Interviewer: What chemical problem does this site on the HTH-type transcriptional repressor KstR2 pose?

Designer: A binder has to cover hydrophobic and aromatic side chains on the target's helices while accommodating nearby charges and the exposed backbone of a loop. Our candidate is a helical minibinder of 64 residues. Every structure and binding effect we discuss is inferred by computation, not observed.

Interviewer: The target sequence is: MTRKEQKEERRKQILVTALELFVTRGYYDTKISDIAEAVPMSVGLLFHYFESKEVLLQELIKMGAKGTRAAKMTSEIPPDVFLKVFLGQMFSYAKEQPWVFQMFVLMGQTRKAGMPEEARKIASSLDTISSTTRLIKEGQKSGVFRKGDATLMAKCFWASVQGIMEEMALDKNMKAPDPEWIVGLLNGDGSR

The starting binder, our first parent sequence, is: MKNFLKDEKALRALQALFRAWFIKKDPMQSEEARERAKQRMKKIKRYLGKYPNVLRQFKKFTGQ

Here is the predicted structure of the unmutated complex.
Amino acid sequence: MTRKEQKEERRKQILVTALELFVTRGYYDTKISDIAEAVPMSVGLLFHYFESKEVLLQELIKMGAKGTRAAKMTSEIPPDVFLKVFLGQMFSYAKEQPWVFQMFVLMGQTRKAGMPEEARKIASSLDTISSTTRLIKEGQKSGVFRKGDATLMAKCFWASVQGIMEEMALDKNMKAPDPEWIVGLLNGDGSR
Amino acid sequence: MKNFLKDEKALRALQALFRAWFIKKDPMQSEEARERAKQRMKKIKRYLGKYPNVLRQFKKFTGQ
């Protein structure tokens, strides 16, 4: 293992450990020394990788902020089918990589009042809502999705996903719900 | 339009494309695993070439 590979492995160990502690104990109740102990490594070595707890949080939030982009719908695939495939794979991947559930929990916590301002800015700059809004507008134009405030519909969609991910983080035996139940909230005529 | 929805192999290919994309974007995956996922995406995209609008939708949604 090269020196670069060793450094990257240690960086990942710190990130995974911090993510778990921030989620289970809370950001403010987790000290750098707690993270160092849990990895384990010395506090001094940890500071070589991340200069502060706030920087560590920012890096975690940036990782979770890598989201979807707006999509222009096509006649080949209806937007509801596209979203069902996406959600199905997201839930399936999250079941195999449990830290994904923890990241959803941390992202939700970071938007709350009292969290560090720069991390809140990064979390709030996610364009997932705007990209989903554009997808919903395309489905409304084609008649697949019901009429209404597309931005609010996108927020409802992601609020549902957020709640599901939080529940799955707490209950390892919970099965992922059928994506139809979530995407169906957007459906127009004929959904009865 | 019904061509894609009735093409079960194409639907499974899209599922596999999203799966490989999730691996490729996951910084906790090894570089070897991400590179393998990148190569799988290239092969799946070649297969889905008969549905160019599906590939365009995927690219706009994922940036890939």

What happens with methionine in place of the binder's Asp26?

Designer: This loop aspartate hydrogen-bonds to target Tyr93 and lies against both it and Trp99. The replacement is predicted to be deleterious. No reliable binding arrangement emerges, so the loss of that hydrogen bond is only a possible cause.

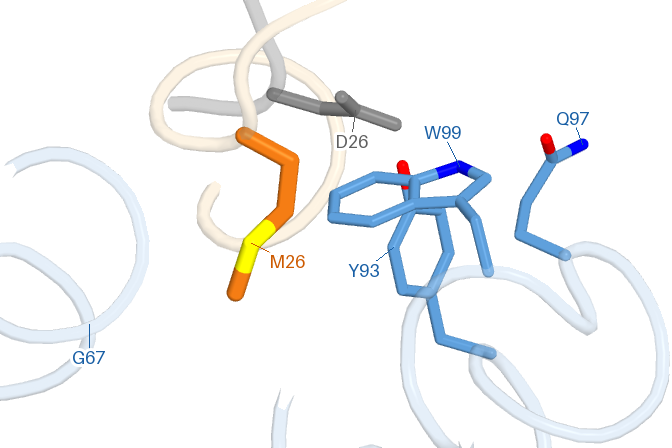
Methionine (orange) in place of binder Asp26 (gray), with target residues including Tyr93 and Trp99 in blue. Dashes in these pictures mark polar contacts in a single prediction; the discussion ignores those that don't recur across predictions.

Interviewer: And tyrosine in place of Asp26, beside those same rings?

Designer: That is also predicted to be deleterious, and the binder's placement is again uncertain. The position may need something small and polar. Aspartate stays.

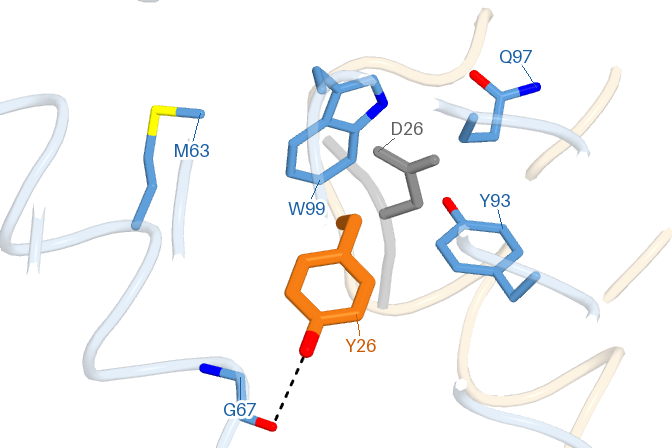
Tyrosine in place of binder Asp26, with target Met63, Tyr93 and Trp99.

Interviewer: What about glutamate in place of Gln15?

Designer: In the binder's second helix, Gln15 rests on target Val85 and Gln89. Glutamate is predicted to be beneficial and enters the parent sequence. It adds a negative charge with little change in shape and touches the same residues, so the contacts don't explain the gain.

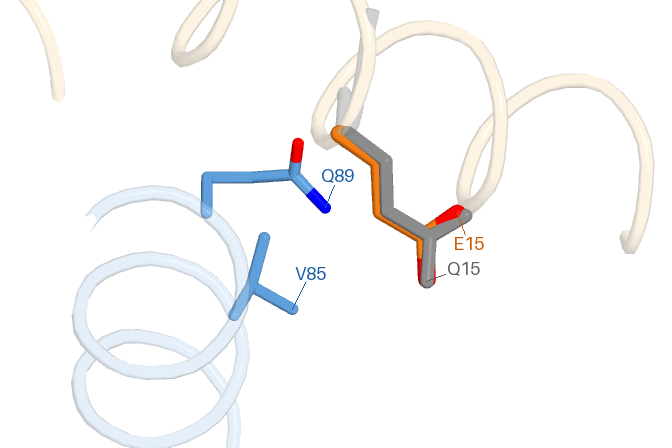
Glutamate in place of binder Gln15, with target Val85 and Gln89.

Interviewer: How does glutamine in place of Lys60 fare?

Designer: Lys60, in the binder's fourth helix, touches target Ala71 and Lys72 and shares a backbone hydrogen bond with Ala70. The predicted effect is deleterious, so lysine remains. Its positive charge may matter, but the modelled complex is too uncertain to say.

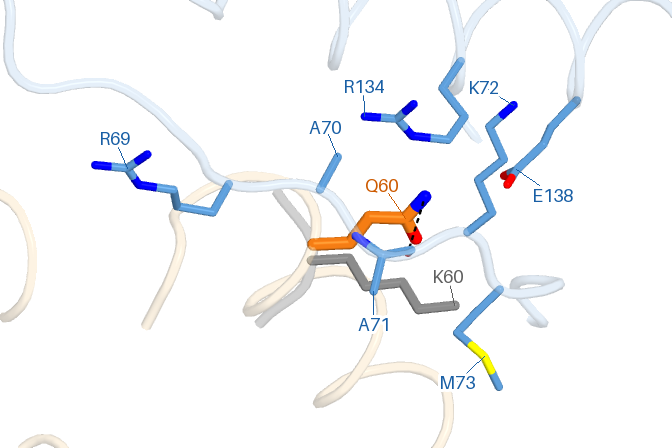
Glutamine in place of binder Lys60, with target Ala70, Ala71 and Lys72.

Interviewer: And tyrosine in place of Leu14?

Designer: This second-helix leucine contacts target Val85. Tyrosine is predicted to be strongly beneficial and is carried forward. It keeps that contact and also reaches target Ile77, so the larger ring plausibly bridges the target's helix and loop. Its neighbours adjust too: binder Met1 gains contact with target Ile77, while binder Phe4 and Val54 lose it.

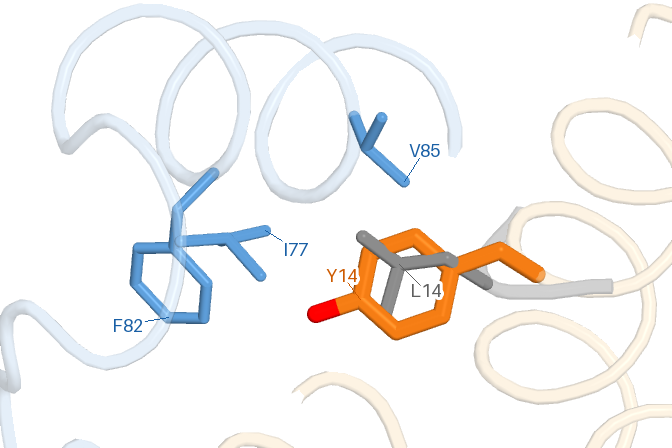
Tyrosine in place of binder Leu14, with target Ile77, Phe82 and Val85.

Interviewer: What does glycine in place of Gln57 do?

Designer: From the fourth helix, this glutamine hydrogen-bonds to the backbone of target Thr74 and Glu76 and leans on Glu76, Ile77 and Phe82. Replacing it is predicted to be beneficial, and glycine joins the parent sequence. It only grazes target Thr74 and Glu76, while binder Phe4 regains target Ile77. Less bulk might help the loop settle, but several contacts disappear and the cause is unclear.

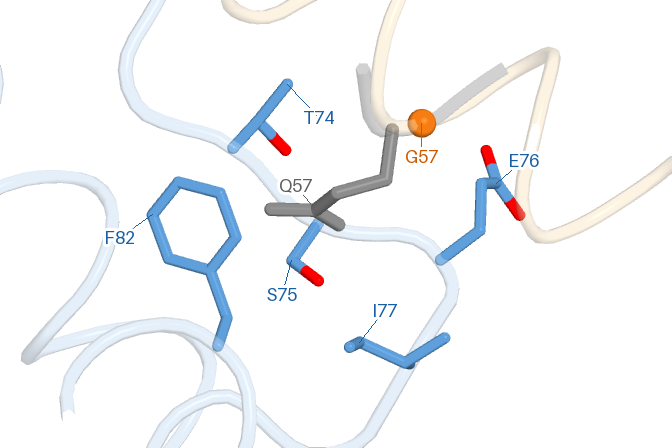
Glycine in place of binder Gln57, with target Thr74, Glu76, Ile77 and Phe82.

Interviewer: What about glutamate in place of Lys60?

Designer: In the current parent sequence, the lysine touches target Thr74 and forms a salt bridge with Glu76. Reversing its charge is predicted to be deleterious, and the design is set aside. Glutamate merely brushes target Arg69, Ala71 and Lys72. Losing the attraction to target Glu76 is a likely cost.

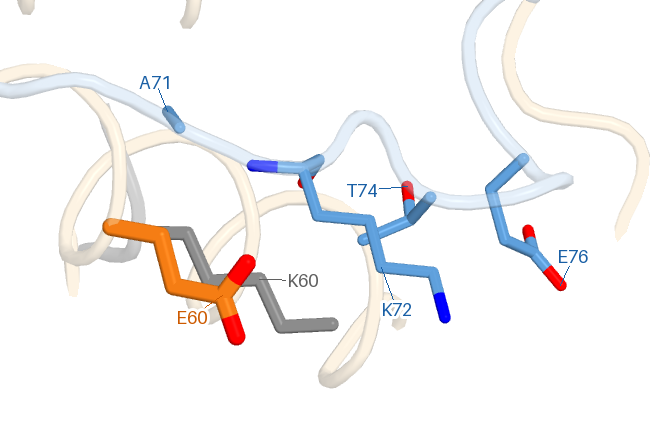
Glutamate in place of binder Lys60, with target Ala71, Lys72, Thr74 and Glu76.

Interviewer: Suppose a design has glutamate in place of Pro27 and glutamine in place of Phe61.

Designer: The loop proline touches target Met63, and its backbone hydrogen-bonds to target Lys12. The fourth-helix phenylalanine sits against target Met73, Phe82 and Phe86, with a backbone bond to Ala71. Together the replacements are predicted to be beneficial, and both are kept.

Binder Glu27 still touches target Met63 and forms a salt bridge with Lys66. Binder Gln61 contacts target Thr74 and Phe82, bonding through its side chain to the backbone of Thr74 and through its own backbone to that of Lys72. Either set of polar contacts could account for the gain.

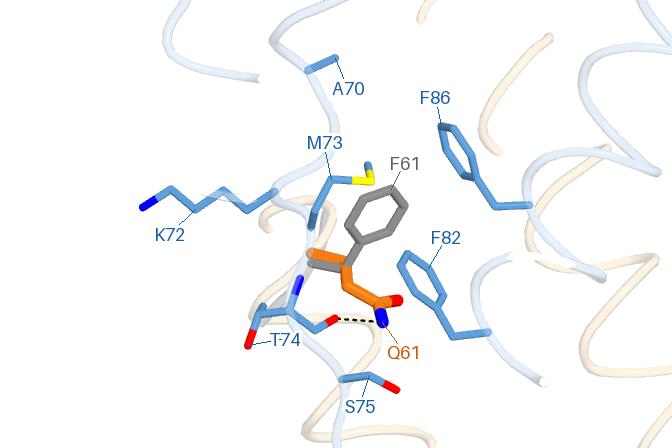
Glutamine in place of binder Phe61, with target Lys72, Thr74, Phe82 and Phe86.

Interviewer: And glutamate in place of Lys60, with phenylalanine in place of Gln61?

Designer: The lysine pairs with target Glu76, and the glutamine holds the loop backbone as just described. This combination is predicted to be deleterious, so neither is adopted. Glutamate hydrogen-bonds to target Thr74, and phenylalanine meets target Ala70, Met73, Phe82 and Phe86. These contacts may not repay the lost salt bridge and backbone bonds, though the two effects can't be separated.

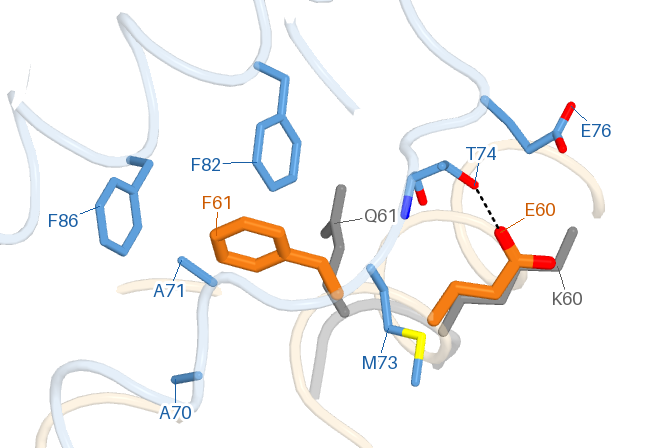
Glutamate in place of binder Lys60 and phenylalanine in place of Gln61, with target Thr74, Glu76 and Phe82.

Interviewer: What about methionine in place of Glu15, with leucine in place of Gln61?

Designer: The glutamate lies on target Val85 and Gln89, while the glutamine bonds to the target's loop. The prediction is strongly deleterious, and both original residues stay. Methionine keeps the same partners. Leucine touches target Ala70, Met73 and Phe82 but makes neither loop hydrogen bond. That loss may contribute, as may removing the charge at binder position 15.

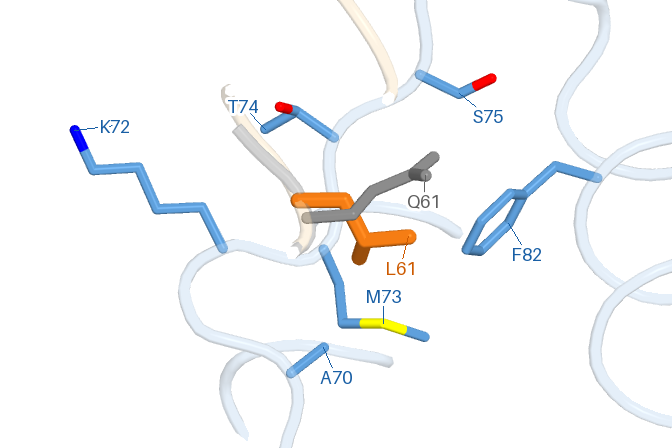
Leucine in place of binder Gln61, with target Ala70, Met73, Thr74 and Phe82.

Interviewer: How does methionine in place of Asp26 fare in this parent sequence?

Designer: Aspartate now hydrogen-bonds to both Tyr93 and Trp99 of the target. Here methionine is predicted to be strongly deleterious and is dropped. It lies against both rings but bonds to neither, suggesting that nonpolar contact alone is insufficient.

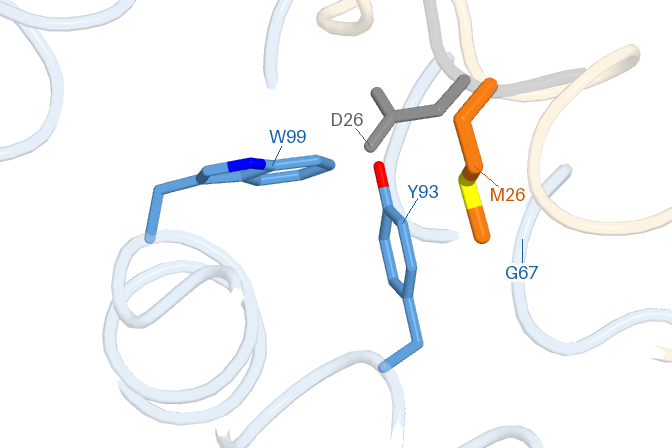
Methionine in place of binder Asp26, with target Gly67, Tyr93 and Trp99.

Interviewer: And aspartate in place of Met1?

Designer: At the binder's amino terminus, methionine rests against target Ile77. A strongly deleterious effect is predicted, so methionine stays. Aspartate scarcely reaches target Glu76, probably trading a hydrophobic contact for an unfavorable approach between like charges. Farther away, binder Asp26 loses its hydrogen bond to target Trp99.

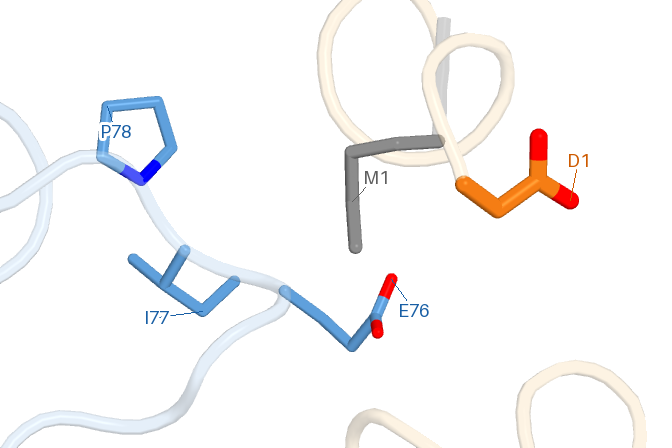
Aspartate in place of binder Met1, with target Glu76, Ile77 and Pro78.

Interviewer: What happens with glutamate in place of Gln61?

Designer: Glutamine bonds to the backbone of target Lys72 and Thr74, beside Phe82. Its replacement is predicted to be strongly deleterious and isn't kept. Glutamate still finds hydrogen bonds, to the backbone of target Met73 and Thr74. However, its side chain cannot donate one as the amide can, and a charge beside target Phe82 may be costly. Binder Lys60 also loses its salt bridge.

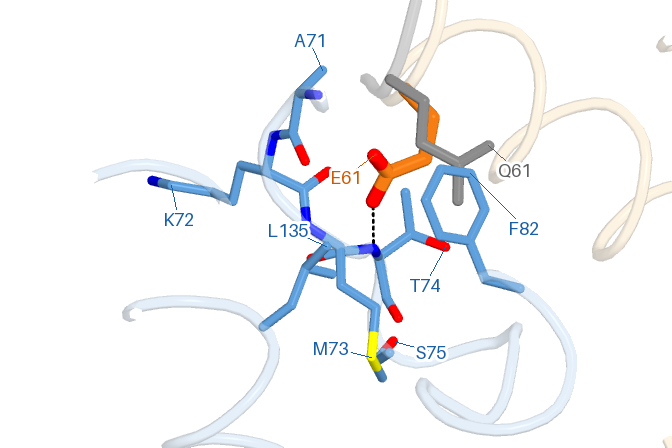
Glutamate in place of binder Gln61, with target Lys72, Met73, Thr74 and Phe82.

Interviewer: And glutamate in place of Asp26?

Designer: Aspartate bonds to target Tyr93 and Trp99, and glutamate offers the same charge one carbon farther out. It is predicted to be strongly deleterious, leaving aspartate in place. Both rings remain in contact, but both hydrogen bonds vanish. Taken with methionine and tyrosine, this suggests a need for an acceptor at just the right reach.

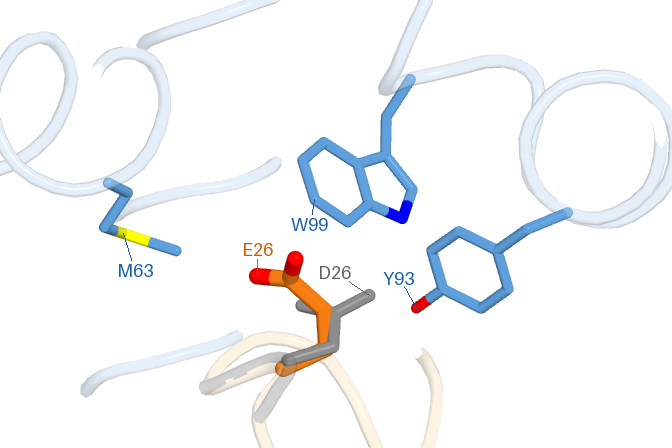
Glutamate in place of binder Asp26, with target Met63, Tyr93 and Trp99.

Interviewer: What about lysine in place of Glu15, with isoleucine in place of Arg19?

Designer: Both sit in the second helix. The glutamate touches target Val85 and Gln89, while the arginine hydrogen-bonds to target Ser92, lies on Tyr93 and pairs with Glu96. This design is predicted to be deleterious, so the parent sequence stands. Lysine contacts target Gln89 and bonds to it through the binder backbone, and isoleucine meets target Gln89 and Tyr93. Either the loss of arginine's polar contacts or the charge reversal could be responsible.

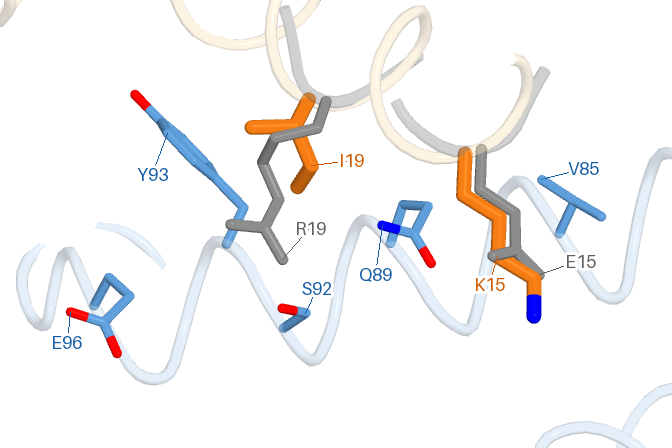
Lysine in place of binder Glu15 and isoleucine in place of Arg19, with target Gln89, Ser92, Tyr93 and Glu96.

Interviewer: And tyrosine in place of Glu31?

Designer: This third-helix glutamate forms a salt bridge with target Lys12. The replacement is predicted to be neutral and isn't carried forward. Tyrosine makes no lasting contact with the target, so that bridge seems to contribute little, perhaps because water competes for both charges.

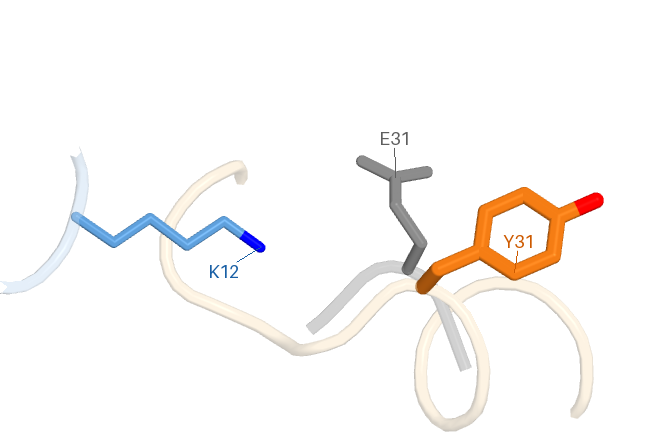
Tyrosine in place of binder Glu31, with target Lys12.

Interviewer: Which design comes out best overall?

Designer: The one carrying Tyr14, Glu15, Glu27, Gly57 and Gln61. Together these replacements are predicted to be strongly beneficial relative to the start, and the interface is modelled with confidence.

Its sequence is: MKNFLKDEKALRAYEALFRAWFIKKDEMQSEEARERAKQRMKKIKRYLGKYPNVLRGFKKQTGQ

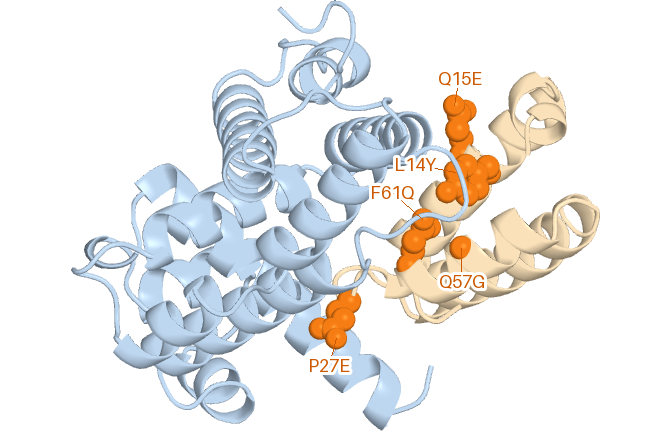
The whole final complex, with the target pale blue, the binder pale orange and side chains that differ from the start as orange spheres.

Interviewer: So what does this target want from a binder?

Designer: The predictions favor hydrophobic cover for target Ile77 and Val85, with tyrosine at binder position 14 and methionine at position 1. Binder Phe18 and Phe22 sit on the target's central aromatic patch, though neither is varied. Around this, they favor a short aspartate at binder position 26 for target Tyr93 and Trp99, a neutral amide at 61 for the loop backbone, and a positive charge at 60 near target Glu76. Glutamate at binder position 15 and glycine at 57 are favored for less obvious reasons, while support for binder Arg19 and Glu27 comes only from paired replacements.

The predictions argue against longer side chains at binder position 26 and negative charges at 1, 60 or 61. Even a conservative replacement can be strongly disfavored where hydrogen bonds appear to depend on a precise fit.